The target is a tRNA modification protein from Halapricum desulfuricans.

Target sequence: MTEAASEMDLDTLARVVTYQFGPDGAALFDDPDLEITRSTSGRPRQIIAPDGRLVTYSTTGRFTLGLAGGRRLHESLPHPDYRIVVGDESEPFVRDGKNVFAKFVREVDPNVRPGDEVLVTHHRGDLLAVGRAELPAGDMLDFETGMAVAVRDGAED

Starting minibinder sequence: RKLSDYEFVVIDENGNITYLSKSQIEKLEFDEELEFDGRRYRIYHMAKDGDTITIFVRDILYSEEER

Structure prediction before any mutation:
Amino acid sequence: MTEAASEMDLDTLARVVTYQFGPDGAALFDDPDLEITRSTSGRPRQIIAPDGRLVTYSTTGRFTLGLAGGRRLHESLPHPDYRIVVGDESEPFVRDGKNVFAKFVREVDPNVRPGDEVLVTHHRGDLLAVGRAELPAGDMLDFETGMAVAVRDGAED
Amino acid sequence: RKLSDYEFVVIDENGNITYLSKSQIEKLEFDEELEFDGRRYRIYHMAKDGDTITIFVRDILYSEEER
Repeated sequence: MTEAASEMDLDTLARVVTYQFGPDGAALFDDPDLEITRSTSGRPRQIIAPDGRLVTYSTTGRFTLGLAGGRRLHESLPHPDYRIVVGDESEPFVRDGKNVFAKFVREVDPNVRPGDEVLVTHHRGDLLAVGRAELPAGDMLDFETGMAVAVRDGAED
Repeated sequence: RKLSDYEFVVIDENGNITYLSKSQIEKLEFDEELEFDGRRYRIYHMAKDGDTITIFVRDILYSEEER
């Protein structure tokens, strides 16, 4: 099922992550112990580090984040890249895996578009969750209603 | 910490206060709406103070309740 990632796999993954998250995203795969699963056609599917799933390589050609991947991007990507910032009132919900409403978004990377994988963070900086943006950044800040982030996985304290 | 470790207080636009039961907390969706006791509410604000989370709501259209 899982196997060690080859050098060719790592080159491909680095290109995809750099396209999706920029050059600082390549740090996601800077781990000697990566394992992968593959689709029936041999294409990398899940990329797994000792601390958990980093990403799934979706059929759309983009990564979806696992929580371990989000933790690594949180360290490597500079603020505000791919971040959705919320406050104390949101933290317990988001850590529990609940979605983020636009009304509670305090700050957001202005380049975020719907469908982007994003990091939900506390205003103090802590990573709270990973998920998919559902609104463009401008709408998140301007709306009283609407889901800003469909949370995939929350980070426990 | 689980969400059920917090006290949840719902305050409506008339100042009525409801304390959510543990089972209600476990069923919570962090959405635009909150439902309990057969009524639907829109969330317009939340605040956290220590282990207490206060949810400020307003009724979703009185005419919908009458139908």

All structures and changes in binding described here are computed predictions, and none has been checked by experiment.

In round 1, replacing binder loop residue Asp31 with Met is predicted to leave an about equally good binder. The replacement trades a negative charge for a flexible, nonpolar side chain, but neither version settles into a reliable position on the target. The starting design remains the running best.

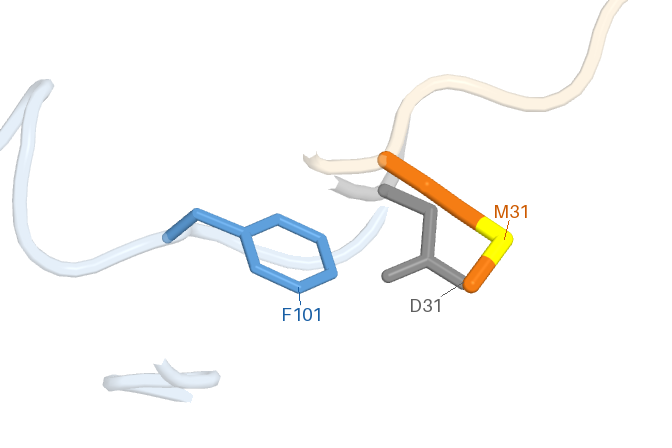
Asp31 to Met is shown near target Phe101, with the old side chain gray, the new one orange and target residues blue. Each close-up shows one of several predicted models, with close polar atoms joined by dashes; only those that persist from model to model count as bonds in the text.

Round 2, Asp31 to Asn, gives essentially no change in predicted affinity. The neutral amide rests against target Phe101, whereas the starting design has no dependable placement. This contact brings no evident advantage, and the replacement is not kept.

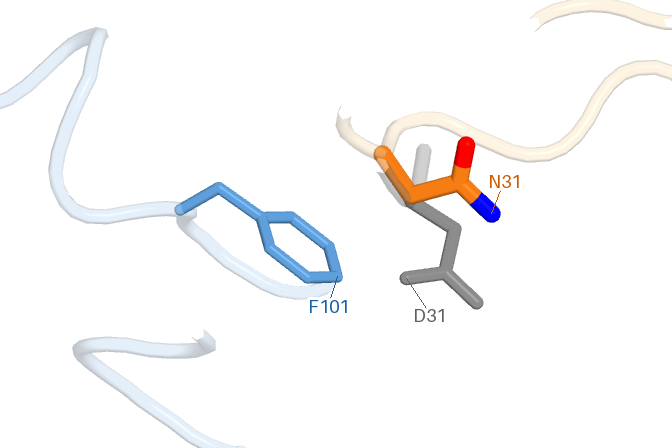
Asp31 to Asn is shown with target Phe101.

For round 3, Phe8 to Asp in the binder's first strand, the direction of predicted binding is downward. The binding arrangement is uncertain both before and after, so contacts cannot explain the loss. Exchanging an aromatic ring for a small charged group may remove useful hydrophobic surface or unsettle the strand. Phe8 stays.

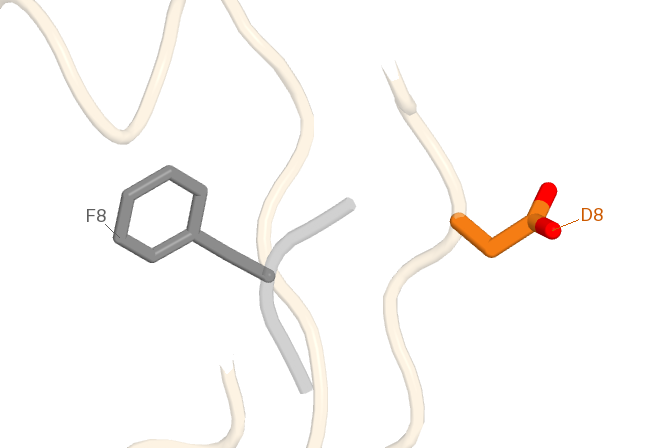
Phe8 to Asp is shown with the old binder laid onto the new pose and no target residue close enough to draw.

With Ala47 to Lys in round 4, the binder is predicted to hold the target more firmly. The design now takes a defined position, in which the new lysine, on the fourth strand, grazes Glu89 in a target helix. Attraction between opposite charges may contribute, although so light a contact is an incomplete explanation. This variant becomes the running best.

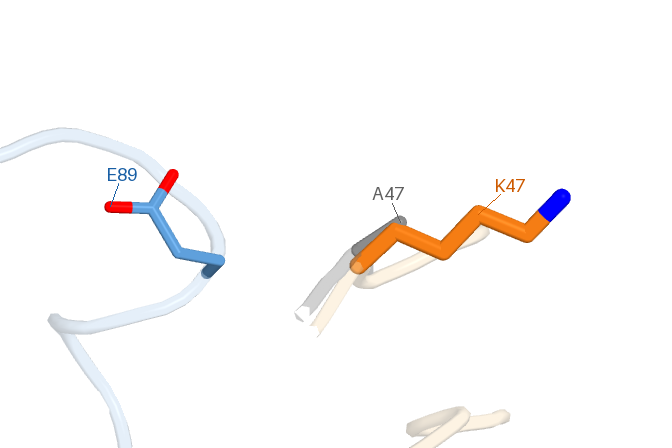
Ala47 to Lys is shown with target Glu89.

In round 5, the modelled interaction of the Tyr6 to Trp variant loses strength against the running best. Tyr6, in a binder loop, lies against target Pro92, a common pairing of an aromatic face with a proline ring. With tryptophan the complex is no longer reliably placed, suggesting that the larger ring fits this site poorly. Tyr6 is retained.

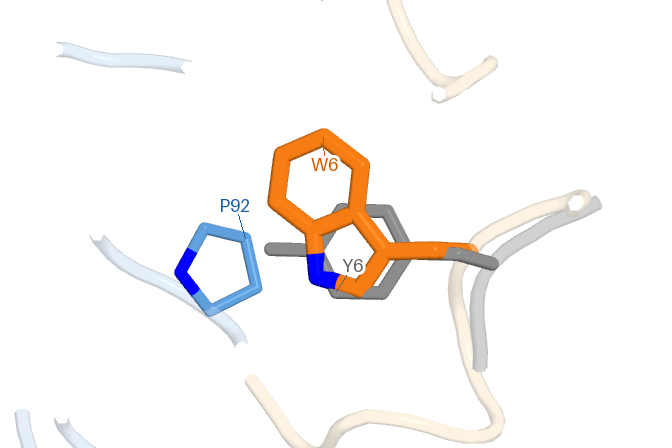
Tyr6 to Trp is shown with target Pro92.

When Lys48 to Tyr is applied in round 6, binding is expected to weaken sharply. Lys48, on the binder's fourth strand, lies along target Asp88 and Pro92, and the tyrosine variant has no well-defined binding arrangement. A flexible, positive side chain plausibly suits this acidic helix better than a rigid, neutral ring. The running best is unchanged.

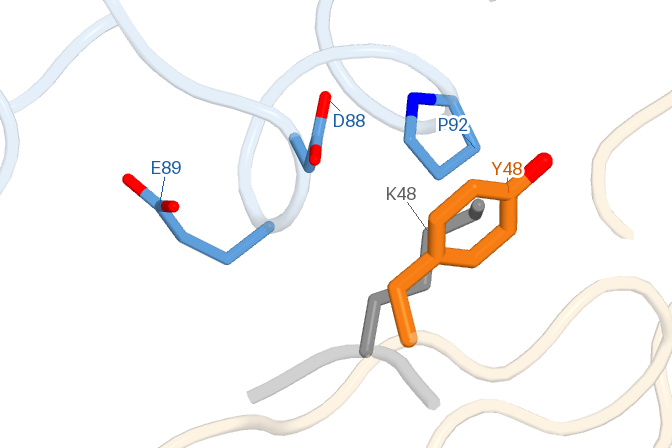
Lys48 to Tyr is shown with target Asp88, Glu89 and Pro92.

Swapping binder loop residue Leu28 for Asn in round 7 yields a stronger predicted binder. Leucine only brushes target Phe93 and Lys98, and asparagine keeps just the light touch on Lys98. Elsewhere, binder Asp31 gains a hydrogen bond to target Asn99, while binder Phe30 loses contact with target Phe101 and binder Ile43 loses a backbone hydrogen bond to target Lys103. The benefit may therefore come from a resettling of the loop more than from the asparagine's own contact. Asn28 joins Lys47 in the running best.

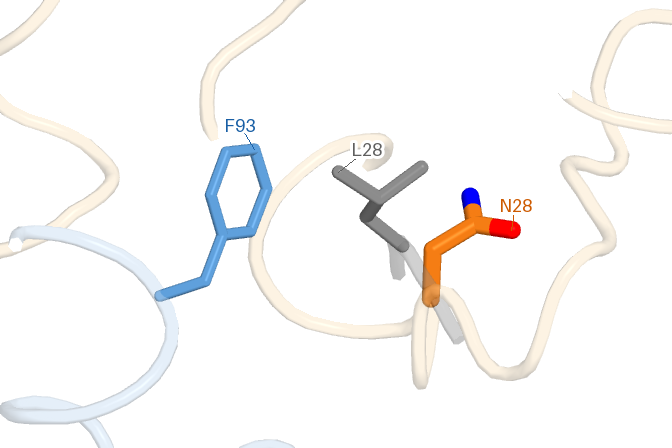
Leu28 to Asn is shown with target Phe93.

Round 8, Glu32 to Arg, brings a loss in computed affinity. Glu32, in the same binder loop, sits against target Phe101, Thr145 and Gly146 and forms a hydrogen bond to the Gly146 backbone. Arginine keeps only the Phe101 contact, and the bond from binder Asp31 to target Asn99 also disappears. The site appears to favor a hydrogen-bond acceptor, which the arginine side chain does not supply. Glu32 stays.

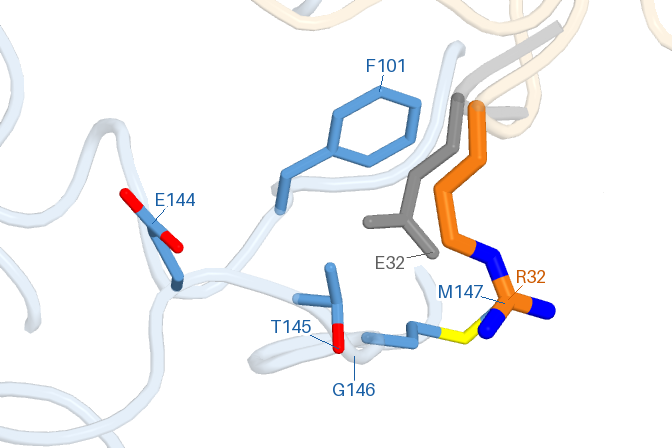
Glu32 to Arg is shown with target Phe101, Glu144, Thr145, Gly146 and Met147.

For round 9, Phe30 to Met, predicted binding moves steeply downward. Binder loop residue Phe30 nestles against target Phe93 and Lys98, whereas the methionine variant finds no settled position. Both side chains are hydrophobic, so the flat, rigid ring seems to matter, perhaps because it fits against both a second ring and the nonpolar stem of a lysine. The replacement is dropped.

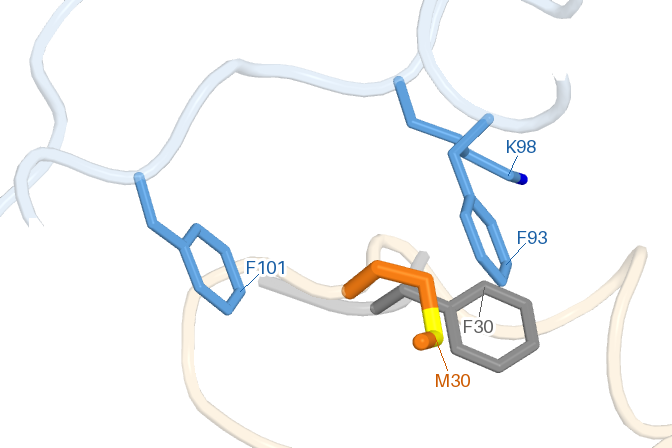
Phe30 to Met is shown with target Phe93, Lys98 and Phe101.

With Ile11 to Val in round 10, the binder is predicted to grip the target much more firmly. Neither side chain, on the binder's first strand, makes lasting contact with the target, so the interface contacts do not explain the gain. Valine keeps the branched shape that suits a strand while shedding one carbon, and an indirect effect through the binder's fold is possible. Val11 is carried forward with Asn28 and Lys47 as the running best.

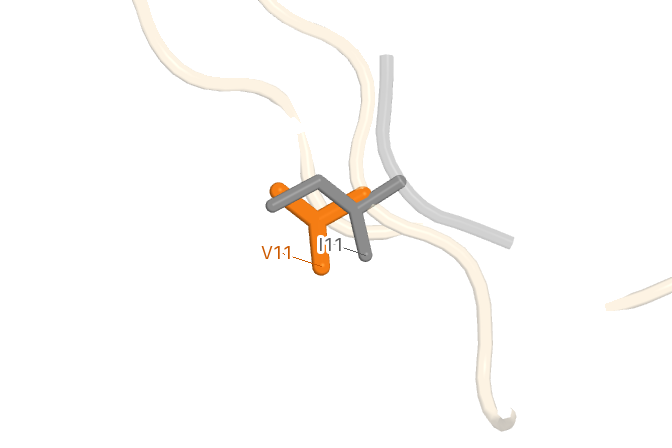
Ile11 to Val is shown, with no target residue close enough to draw.

In round 11, the Glu32 to Gly variant makes a far weaker predicted interaction than the running best. Glutamate contacts target Phe101 and Thr145 and bonds to the Gly146 backbone, while glycine merely skims Phe101. Removing the side chain takes away the hydrogen bond and most of the contact, and may also loosen the loop. Glu32 is kept.

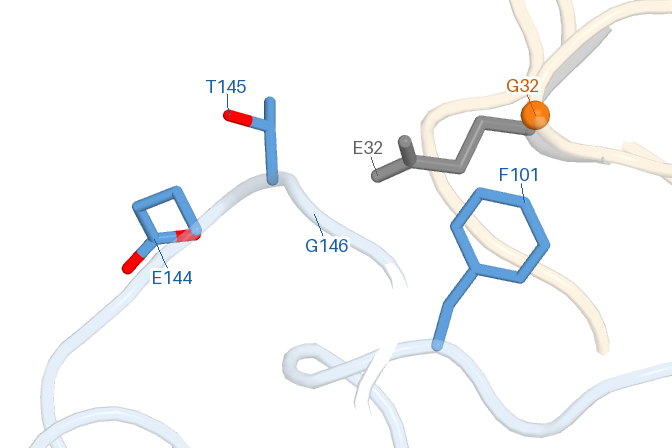
Glu32 to Gly is shown with target Phe101, Glu144, Thr145 and Gly146.

When Glu65 to Leu is applied in round 12, binding is expected to persist about unchanged. The position lies in the binder's second helix, where neither residue engages the target consistently. The added hydrophobic surface appears to have no partner, and the replacement is not adopted.

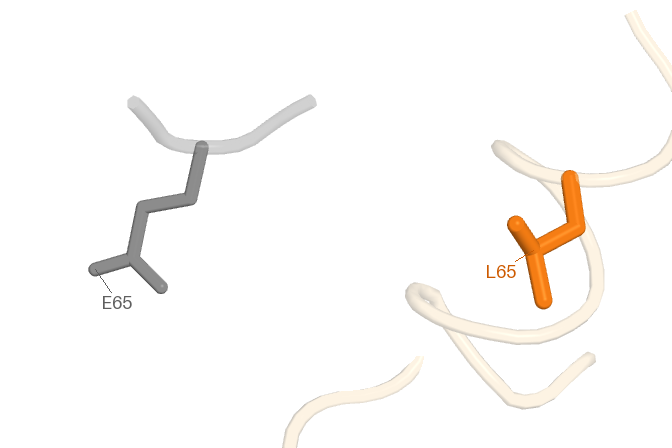
Glu65 to Leu is shown with the old binder laid onto the new pose and no target residue close enough to draw.

Replacing binder Lys48 with Gly in round 13 leaves a much weaker predicted binder. The side chain that meets target Asp88 and Pro92 is gone, and the complex loses its defined arrangement. Because both tyrosine and glycine fare badly here, excess bulk alone is unlikely to be the problem; both lack the charge and flexible reach of lysine. Lys48 stays.

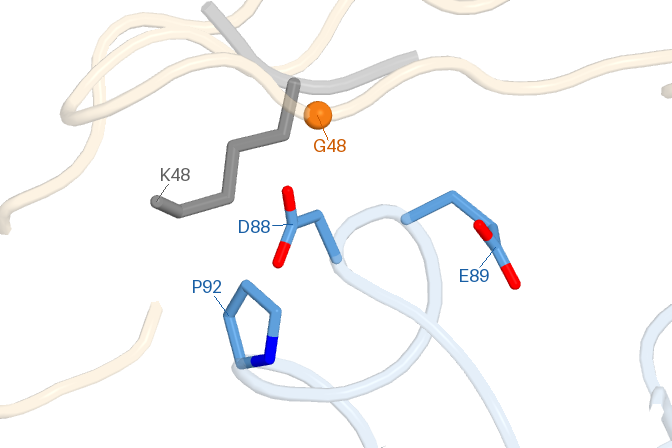
Lys48 to Gly is shown with target Asp88, Glu89 and Pro92.

Round 14, Tyr6 to Ile, produces a large loss in predicted affinity. The binder adopts a different pose, with isoleucine against target Thr2 in place of tyrosine against Pro92. Together with the tryptophan result, this suggests that the site depends on the size and shape of tyrosine, beyond simple hydrophobicity. The running best stands.

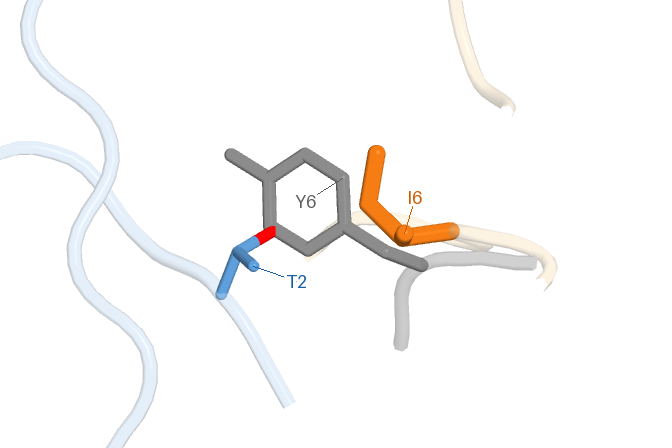
Tyr6 to Ile is shown with target Thr2, the old binder laid onto the new pose.

For round 15, binder Lys48 to Phe, the computed trend in binding is strongly downward. Phenylalanine meets the same target residues as lysine, Asp88 and Pro92, so the loss does not follow from a missing contact. A likelier cause is that a nonpolar ring replaces a positive charge beside the aspartate, although no salt bridge is modelled for the lysine. The replacement is discarded.

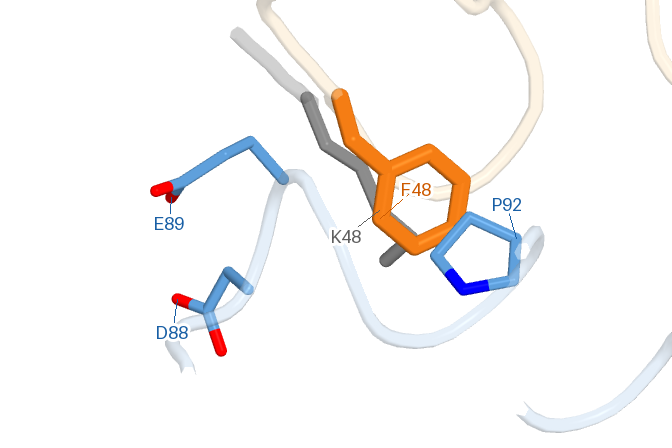
Lys48 to Phe is shown with target Asp88, Glu89 and Pro92.

With Asp31 to Glu in round 16, the binder is expected to hold the target less firmly. Both acids form a hydrogen bond to target Asn99 and lean on Phe101. Elsewhere, binder Glu29 gains a salt bridge with target Lys98, while binder Leu3 loses its contact with that lysine. The longer side chain may shift the loop unfavorably, though these mixed changes do not establish a cause. Asp31 is retained.

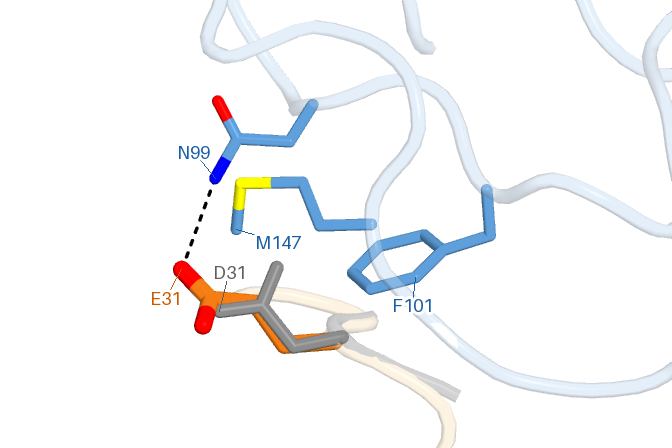
Asp31 to Glu is shown with target Asn99, Phe101 and Met147.

In round 17, the modelled interaction of the Lys48 to Gln variant falls below that of the running best. Glutamine only glances off target Asp88, Glu89 and Pro92, whereas lysine lies firmly against Asp88 and Pro92. The loss is smaller than with tyrosine, glycine or phenylalanine, which suggests that a flexible polar chain substitutes in part but that length and positive charge still matter. Lys48 remains.

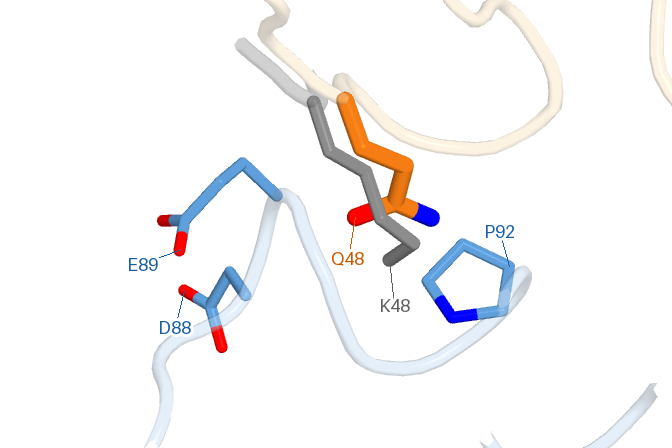
Lys48 to Gln is shown with target Asp88, Glu89 and Pro92.

When binder Glu32 to Val is applied in round 18, binding is predicted to weaken greatly. Valine still meets target Phe101 but loses Thr145 and the hydrogen bond to the Gly146 backbone. Binder Asn28 gains a backbone hydrogen bond to target Lys98, while binder Asp31 loses its bond to target Asn99. Arginine, glycine and valine all forfeit the link to Gly146, which points to that link as a main contribution of glutamate. Glu32 stays.

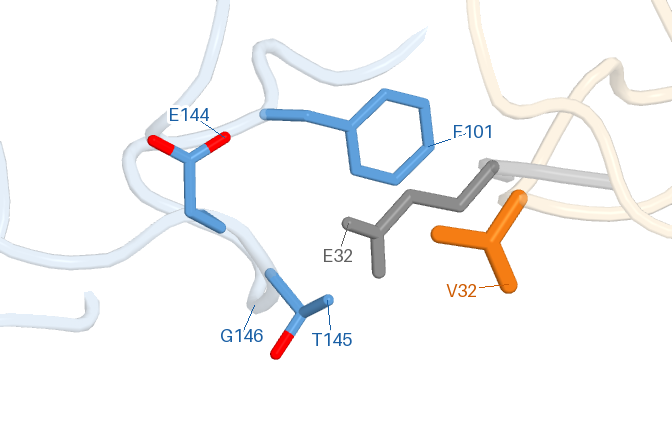
Glu32 to Val is shown with target Phe101, Glu144, Thr145 and Gly146.

Swapping binder loop residue Glu29 for Asp in round 19 gives a weaker predicted binder. The charge is conserved, and both side chains make only marginal contact with target Lys98, so the contacts leave the loss unexplained. The replacement is not kept.

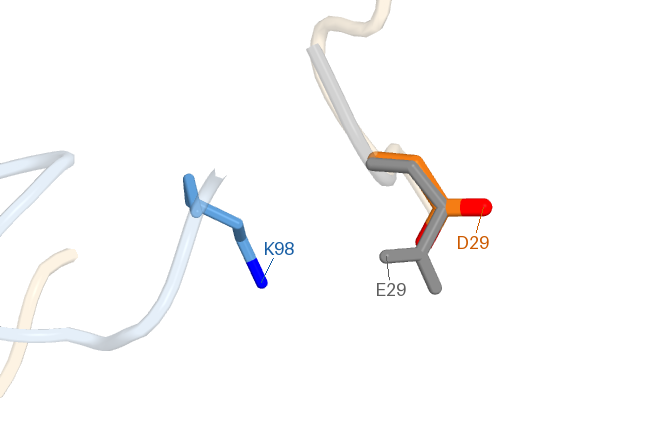
Glu29 to Asp is shown with target Lys98.

The best design overall carries three replacements, Ile11 to Val, Leu28 to Asn and Ala47 to Lys. It is predicted to bind far better than the starting design, and its interface is modelled with confidence.

Final sequence: RKLSDYEFVVVDENGNITYLSKSQIEKNEFDEELEFDGRRYRIYHMKKDGDTITIFVRDILYSEEER

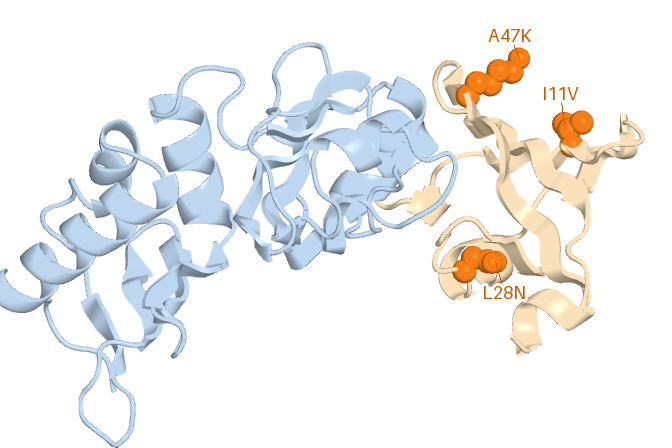
The whole final complex is shown with the target pale blue, the binder pale orange and the side chains that differ from the start as orange spheres.

Against this target, the predictions favor a hydrophobic patch over helical residues Pro92 and Phe93, bordered by specific polar side chains. Binder Tyr6 covers Pro92, Phe8 meets Phe93, and Phe30 contacts Phe93 and Lys98; each does better than the alternatives tried. Binder Leu3, Met46 and Ile53 complete the patch, though none was varied. All three touch target Phe93, with Leu3 also reaching Pro92, Asp96 and Lys98, Met46 reaching Glu89 and Phe104, and Ile53 reaching Pro92.

Beside target Asp88 and Glu89, the predictions favor long, positive side chains, namely lysine at binder positions 47 and 48. Along the target's loops, they favor Glu32 for its hydrogen bond to the Gly146 backbone and its contacts with Phe101 and Thr145, and Asp31 over the longer glutamate next to Asn99. Binder Val11, Asn28 and Glu29 are also preferred, despite little or no direct contact. The predictions disfavor removing or enlarging the ring at binder position 6, losing the rings at 8 and 30, placing an aromatic or other uncharged residue at 48, and giving up the glutamate at 32.